Antibody Fv design against a MoaD/ThiS family protein

The target was a bacterial MoaD/ThiS family protein: MKINVKLFASVRKFSRKDNLEINIKEDSSVKDLLSQIGIPDDEPVLVIVNEYTRGKETLLQDGDTLCLFPIIAGG

The starting Fv, with each chain numbered sequentially: VH: QVQLQESGPGLVKPSETLSLTCTVSGGSISSASRTWIRQPPGKGLEWIGYINSKGKTNYNPSLKSRVTISVDTSKSQFSLKLSSVTAADTAVYYCATNDVLGGVILRWLAVWGHGTTVTVSS VL: DIQMTQSPSSVSASVGDRVTITCRASQGIDLDLAWYQQKPGKAPKLLIYAAKFLESGVPSRFSGSGSGTDFTLTISSLQPEDFATYYCQQFGGGSYTFGQGTKVEIK

Modelled complex:
Amino acid sequence: MKINVKLFASVRKFSRKDNLEINIKEDSSVKDLLSQIGIPDDEPVLVIVNEYTRGKETLLQDGDTLCLFPIIAGG
Amino acid sequence: QVQLQESGPGLVKPSETLSLTCTVSGGSISSASRTWIRQPPGKGLEWIGYINSKGKTNYNPSLKSRVTISVDTSKSQFSLKLSSVTAADTAVYYCATNDVLGGVILRWLAVWGHGTTVTVSS
Amino acid sequence: DIQMTQSPSSVSASVGDRVTITCRASQGIDLDLAWYQQKPGKAPKLLIYAAKFLESGVPSRFSGSGSGTDFTLTISSLQPEDFATYYCQQFGGGSYTFGQGTKVEIK
């Protein structure tokens, strides 16, 4: 399946491109995709799938758009 | 810094139309959803509706038949009209917006106005 | 439409107490939940976004947890400035729906 990935702000340190098209196996999760693109499992990120807030265990579907933002520790 | 301020009549007669304006300053919200919320005295928050960047509206089903939300981009304003008001529509009315970062809509309400009190009374 | 059931309606607590507030959604909303604090005469203020992340400037004694239908806001050690009303709000559907609120008051 094909996933459109957008990396924002400091999350771009994990890729030279801001926008990626990723081919991944069916029934893959957000976590699986992050591993494939080299984002560490413990990296805190805000995950948006098709305008909705999701967790890393969320299963992806063909044509989904995944937006990744950094988490800045709250005060 | 984007700031929001509600304005309009504080007193409205029953059966008339409540009309409020939210004025945006300190930036643009043209890509954000423009939202209205109200709070009756001593009660909780009630979502009224929003109008998104493409002009599509979504209204609370319990109010939908009486609500119109519109935008005037030339004045950096958006408005609420609530028709056929009763005493039950007495509340503090807030306008609010979500954040948009890099073209991505973050759907929680990050910016709120100060609120304006509307009393529906004869 | 997604309904939010918030509990308790009020809690009476002392400074230093741990306070826990819950919200339940009528259907799954994953992480599409925010928490707001409202003090008398003021607009609500965003505390927690995406169920668990602190808004900038929010003290670390506040935390959010949960996903799907069951969500919790915790204040680990209540401070005098935390006496307020707290609301959850879902944004998982096309509409926004608030819980009825929880008033945290001095015991």

All structures and outcomes here were predicted by computation and judged at the binding interface; none was measured.

1. The first round made two light-chain swaps, L:D32N and L:G93S (H: and L: mark the antibody's chains; target residues have no prefix). In CDR-L1, L:D32 had rested against Y52 and T53, hydrogen-bonded to T53 and formed a salt bridge with R54. L:G93, in CDR-L3, had no consistent contact. The modelled interface improved, and this design became the parent, the basis for further swaps. Asparagine gave up the salt bridge but kept the packing and the bond to the T53 backbone, while serine grazed Y52. Position 32 therefore seemed not to need a charge, though either swap could have supplied the gain.

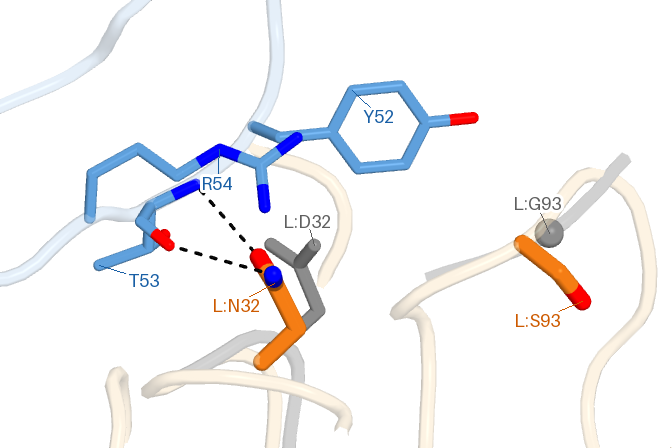
L:D32N and L:G93S beside Y52, T53 and R54, with old side chains in gray, new ones in orange and target residues in blue. Each close-up shows one of several predicted models, with close polar atoms joined by dashes; the text follows the consensus of the predictions, so the two can differ.

2. H:L101W enlarged a CDR-H3 residue that lay against F69, and L:A50E put a charge in CDR-L2 where alanine met T53. The predicted effect was strongly negative, and the parent stayed. The variant could not be placed reliably on the target, so its contacts were unknown. Either larger side chain may have crowded a close fit.

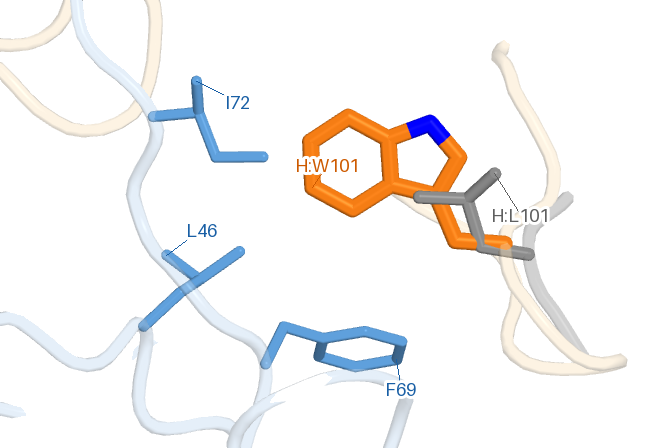
H:L101W with target residues L46, F69 and I72.

3. H:L101I changed the branching of the side chain on F69, while L:G94P stiffened CDR-L3 at a point that only brushed Y52. The result was a better predicted binder and the new parent. Both residues kept the contacts of their predecessors, so contacts did not explain the gain. Proline restricts the backbone and may have steadied the loop, but its effect was not isolated.

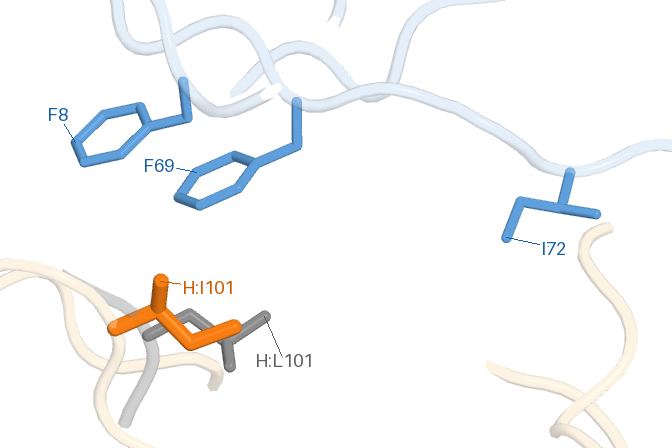
H:L101I with F8, F69 and I72.

4. This round paired H:L106I with L:L31M. The CDR-H3 leucine had packed against F69; the CDR-L1 leucine had packed against T53 and R54, with its backbone hydrogen-bonded to T53. The modelled interface deteriorated sharply, and both swaps were dropped. Isoleucine only skimmed I48 and F69, and methionine kept the packing without the hydrogen bond. Similar hydrophobicity apparently did not guarantee a similar fit.

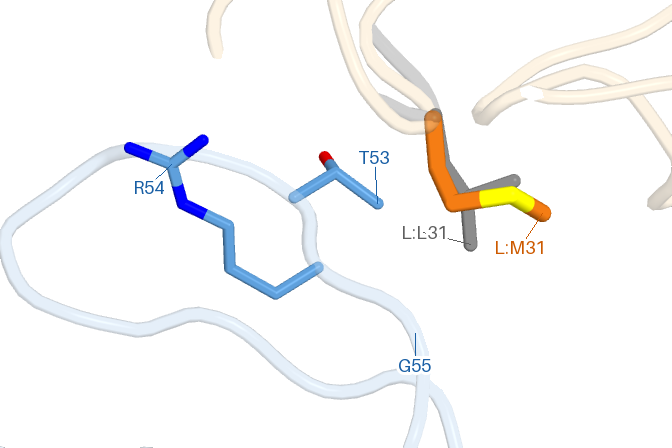
L:L31M with T53, R54 and G55.

5. L:D30Y and L:L31H brought rings into CDR-L1. In the parent, L:D30 formed a salt bridge with R54 and a hydrogen bond to the G55 backbone, next to the contacts of L:L31 with T53 and R54. This was a far poorer predicted binder and was discarded. No dependable binding arrangement emerged. Tyrosine cannot supply the negative charge that complemented R54, which may have contributed.

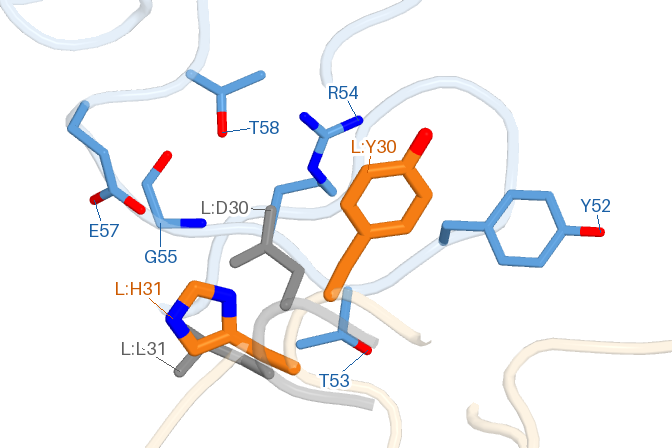
L:D30Y and L:L31H along the target stretch from Y52 to T58.

6. L:A50G removed the methyl group that sat against T53, and L:F91L replaced a CDR-L3 ring in light contact with Y52 and T53. The predicted effect was negative, so the parent was kept. Glycine hardly reached T53, and leucine grazed only Y52. H:R107 gained a salt bridge and a hydrogen bond with E51, but these apparently did not make up for the thinner packing around T53.

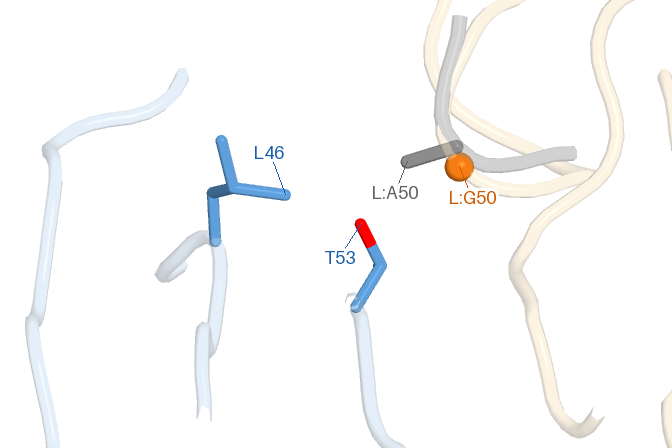
L:A50G with target residues L46 and T53.

7. L:G92A and L:P94I altered two CDR-L3 residues that each touched Y52 only faintly. The modelled interface deteriorated greatly, and neither swap was retained. Alanine still brushed Y52, while isoleucine made no lasting contact. Such small contact changes hardly accounted for the outcome. Glycine and proline have unusual backbone preferences, so replacing them may have disturbed the loop's shape.

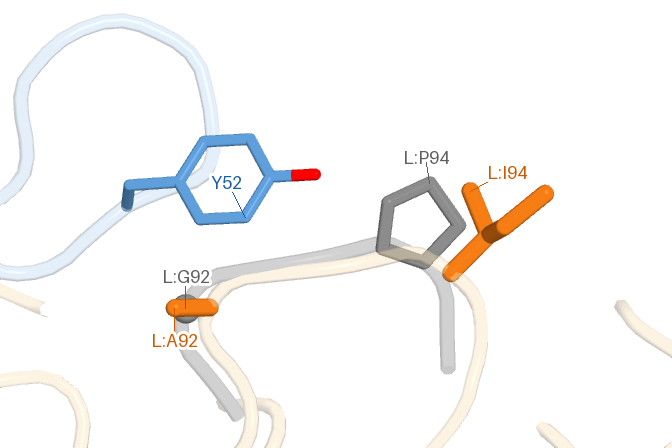
L:G92A and L:P94I near Y52.

8. Next came L:D30S, L:N32F and L:P94A. L:D30 had engaged R54 and G55, and L:P94 had grazed Y52. L:N32 packed against Y52 and T53 and, in this parent, hydrogen-bonded to both the backbone and side chain of T53. The predicted effect was heavily negative, leaving the parent in place. The model gave no trustworthy pose. Serine lacks the charge to pair with R54, and a phenyl ring cannot reproduce the amide's hydrogen bonds, so several losses may have combined.

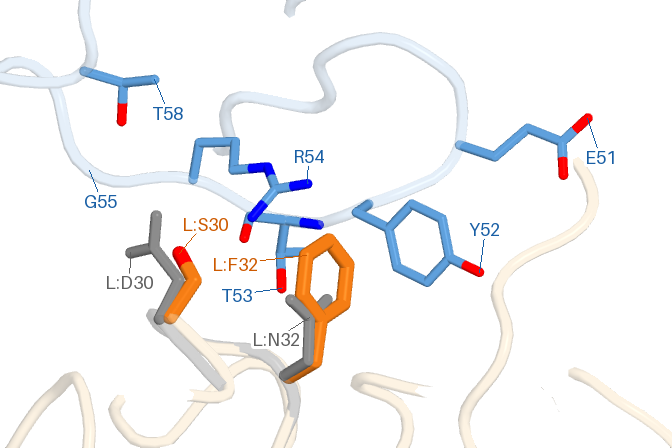
L:N32F and L:D30S overlaid on the parent's pose, with Y52, T53, R54 and G55.

9. H:G102Y added a ring where CDR-H3 just reached F8, and L:N32L replaced the amide bonded to T53. The variant was a much poorer predicted binder and was set aside. Its position on the target was uncertain. Leucine is close to asparagine in size but nonpolar, suggesting that filling the space was not enough, although the tyrosine could equally have been responsible.

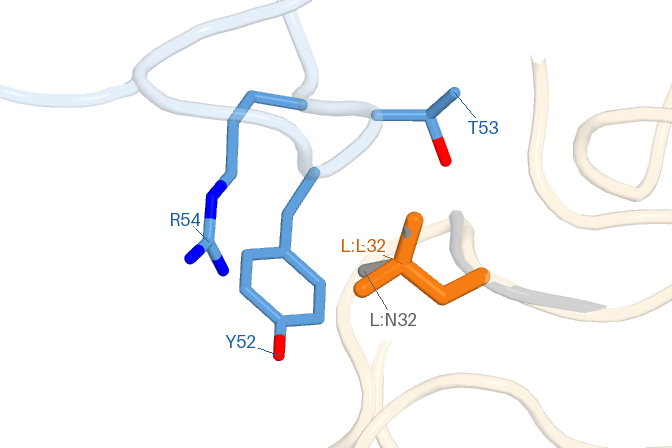
L:N32L superposed on the parent's pose, beside Y52, T53 and R54.

10. H:G102P and L:G92Y replaced two glycines, which had lightly touched F8 and Y52, respectively. The modelled interface deteriorated severely, and the parent stood. With no reliable pose, the cause could only be inferred. Glycine allows tight turns and close approaches that other residues often cannot manage, and either loop may have relied on that.

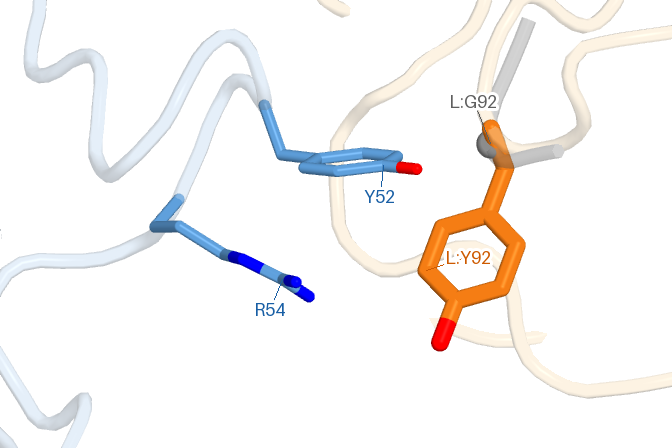
L:G92Y with Y52 and R54.

11. L:D30N neutralized the partner of R54 and G55, and L:G92Q added a polar side chain at the edge of Y52. The predicted effect was again strongly negative, and the swaps were dropped. No convincing complex was obtained. Asparagine keeps aspartate's shape, so the lost charge was one suspect. However, this was also the third replacement of L:G92 to accompany a large decline.

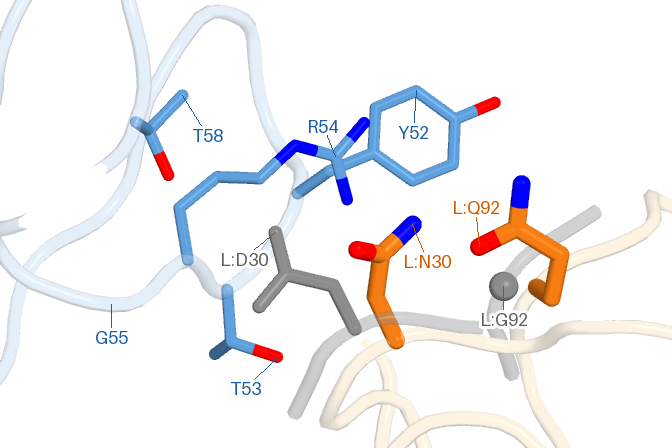
L:D30N and L:G92Q with Y52, T53, R54 and G55.

12. Both H:I101F and H:R107K lay in CDR-H3, where isoleucine had packed against F69 and arginine against Y52. This design was a far poorer predicted binder and did not replace the parent. Phenylalanine still met F69, but lysine left Y52 and hydrogen-bonded to the E51 backbone, and L:A50 lost its packing on T53. Arginine's flat guanidinium group may suit a tyrosine ring better than lysine's amine does. Alternatively, the larger residue at 101 may have shifted the fit.

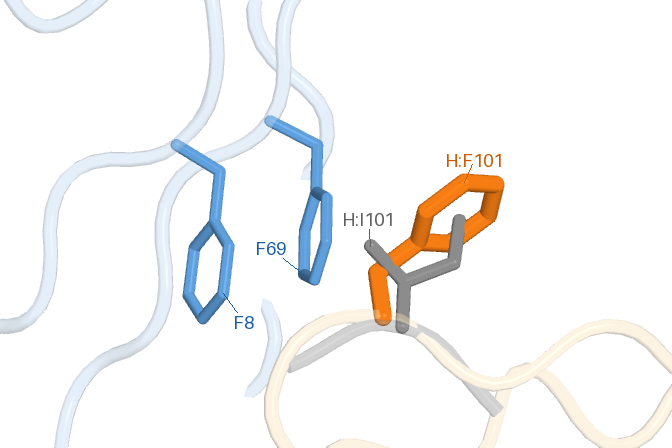
H:I101F with F8 and F69.

13. This round combined H:V104I, L:L31N and L:Y49W. H:V104 had nestled against F8, C67 and F69, and L:L31 against T53 and R54; the framework residue L:Y49 had no stable contact in the parent. The modelled interface deteriorated drastically, and nothing was carried forward. The variant found no well-defined placement. An extra carbon may have overfilled the valine's site, but the other swaps could not be excluded.

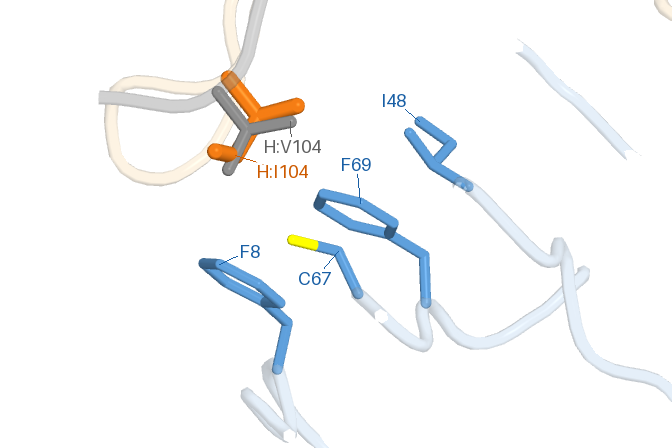
H:V104I with F8, I48, C67 and F69.

14. L:N32R lengthened and charged the residue contacting Y52 and T53, while L:Y49F removed a hydroxyl from a residue with no regular target contact. The predicted effect was very negative, so the parent remained. The binding geometry was unresolved. Arginine seemed the likelier cause, since it would put bulk and positive charge near R54, where a short side chain had fitted.

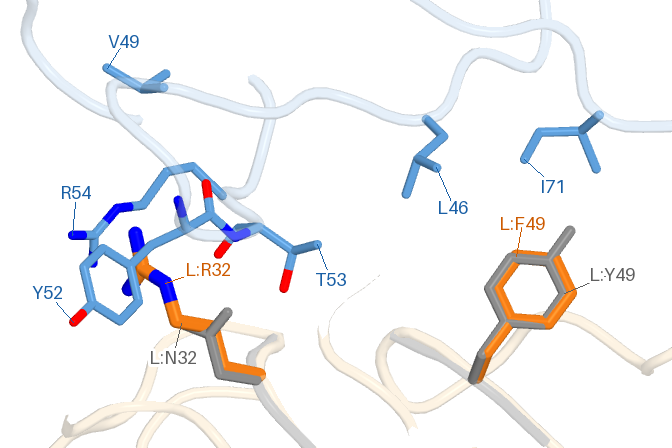
L:N32R and L:Y49F placed on the parent's pose, with target residues L46, Y52, T53 and R54.

15. L:D30E, L:L31H and L:N32V rewrote the CDR-L1 segment that contacted Y52 through G55. The outcome was a much poorer predicted binder, which was discarded. Again, no pose could be trusted. Retaining a negative charge at 30 was not sufficient in this combination, perhaps because glutamate reached too far or because its neighbours no longer matched T53.

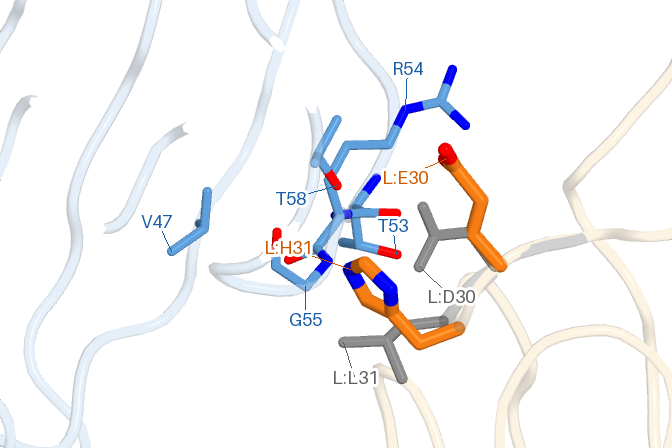
L:L31H and L:D30E overlaid on the parent's pose, with T53, R54, G55 and T58.

16. H:I101L restored the original residue against F69. With it came L:F53I, at a CDR-L2 position packed against the target's L46 and I71, and L:F91Y, at the ring skimming Y52 and T53. The modelled interface improved, making this the parent. All three positions kept their partners. Elsewhere, H:L106 packed against I48 and H:R107 against E51, while L:L31 lost its packing on R54. A branched aliphatic side chain plausibly suited L46 and I71, but the gain could have come from a small overall resettling.

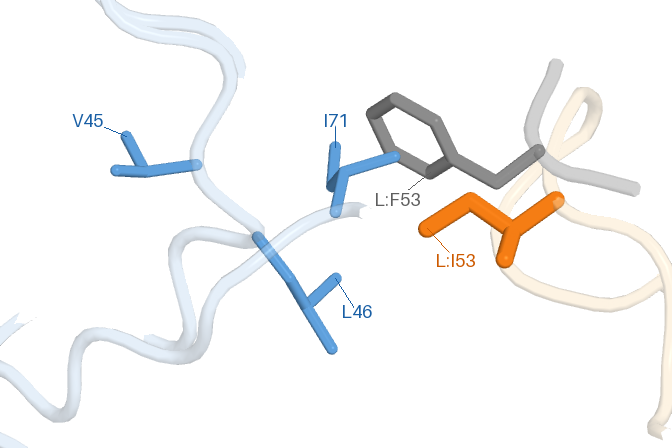
L:F53I with target residues V45, L46 and I71.

17. H:G102L and L:S93N enlarged residues that had only brushed F8 and Y52, respectively. The predicted effect was negative, and the parent was retained. Leucine packed against F8 and F69, and asparagine still grazed Y52. L:D30 also gained a hydrogen bond to T58, and L:L31 packed against R54 and G55. The added contacts did not explain the decline. As with tyrosine and proline, replacing H:G102 may have strained the loop.

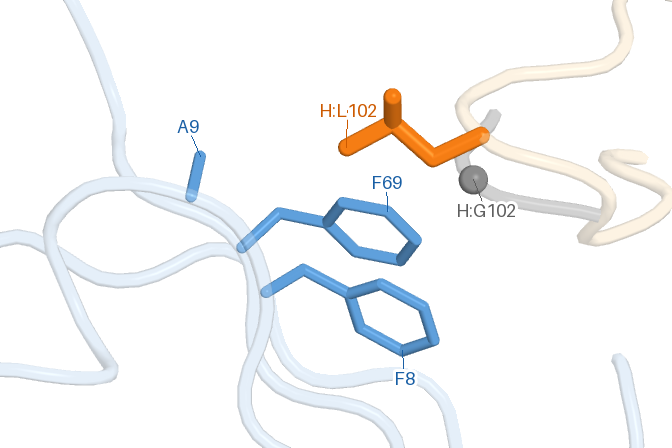
H:G102L with F8, A9 and F69.

The design from round 16 was the best overall, a far better predicted binder than the start, with a confidently modelled interface. It carried L:D32N, L:F53I, L:F91Y, L:G93S and L:G94P, and its heavy chain had returned to the starting sequence.

Its sequence was: VH: QVQLQESGPGLVKPSETLSLTCTVSGGSISSASRTWIRQPPGKGLEWIGYINSKGKTNYNPSLKSRVTISVDTSKSQFSLKLSSVTAADTAVYYCATNDVLGGVILRWLAVWGHGTTVTVSS VL: DIQMTQSPSSVSASVGDRVTITCRASQGIDLNLAWYQQKPGKAPKLLIYAAKILESGVPSRFSGSGSGTDFTLTISSLQPEDFATYYCQQYGSPSYTFGQGTKVEIK

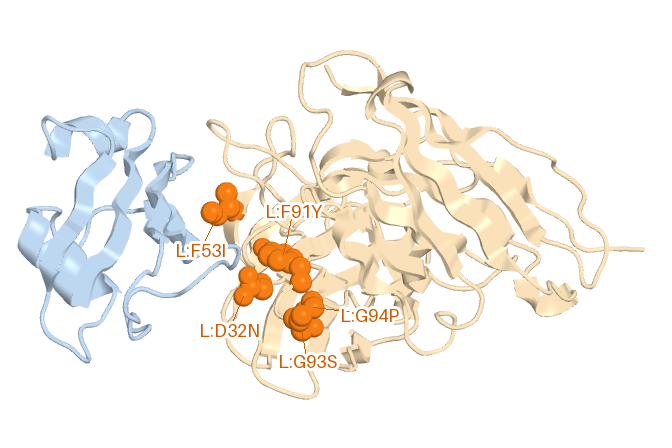
The final complex, with the target in pale blue, the binder in pale orange and side chains differing from the start as orange spheres.

What this target wanted from a binder had to be inferred from combinations, since no swap was tested alone. On the hydrophobic strand surface, the predictions favored moderately sized aliphatic side chains: leucine or isoleucine at H:101 against F69, H:V104 against F8, C67 and F69, and H:L106 against I48. L:I53 covered the neighbouring target residues L46 and I71.

Along the loop from E51 to G55, the predictions favored short polar residues supported by close packing. L:D30 supplied an acid for R54 and a hydrogen bond to G55, and L:N32 supplied an amide for T53. L:L31 and the small L:A50 packed against T53, while H:R107 lay against E51 and Y52. In CDR-L3, the preferred design had an aromatic residue at 91, followed by glycine, serine and proline.

The predictions argued against aromatic residues at H:101, nonpolar or positive residues at L:32, and replacing L:D30, L:L31 or L:A50. They also disfavored giving up the glycines at H:102 and L:92, however little those residues touched the target.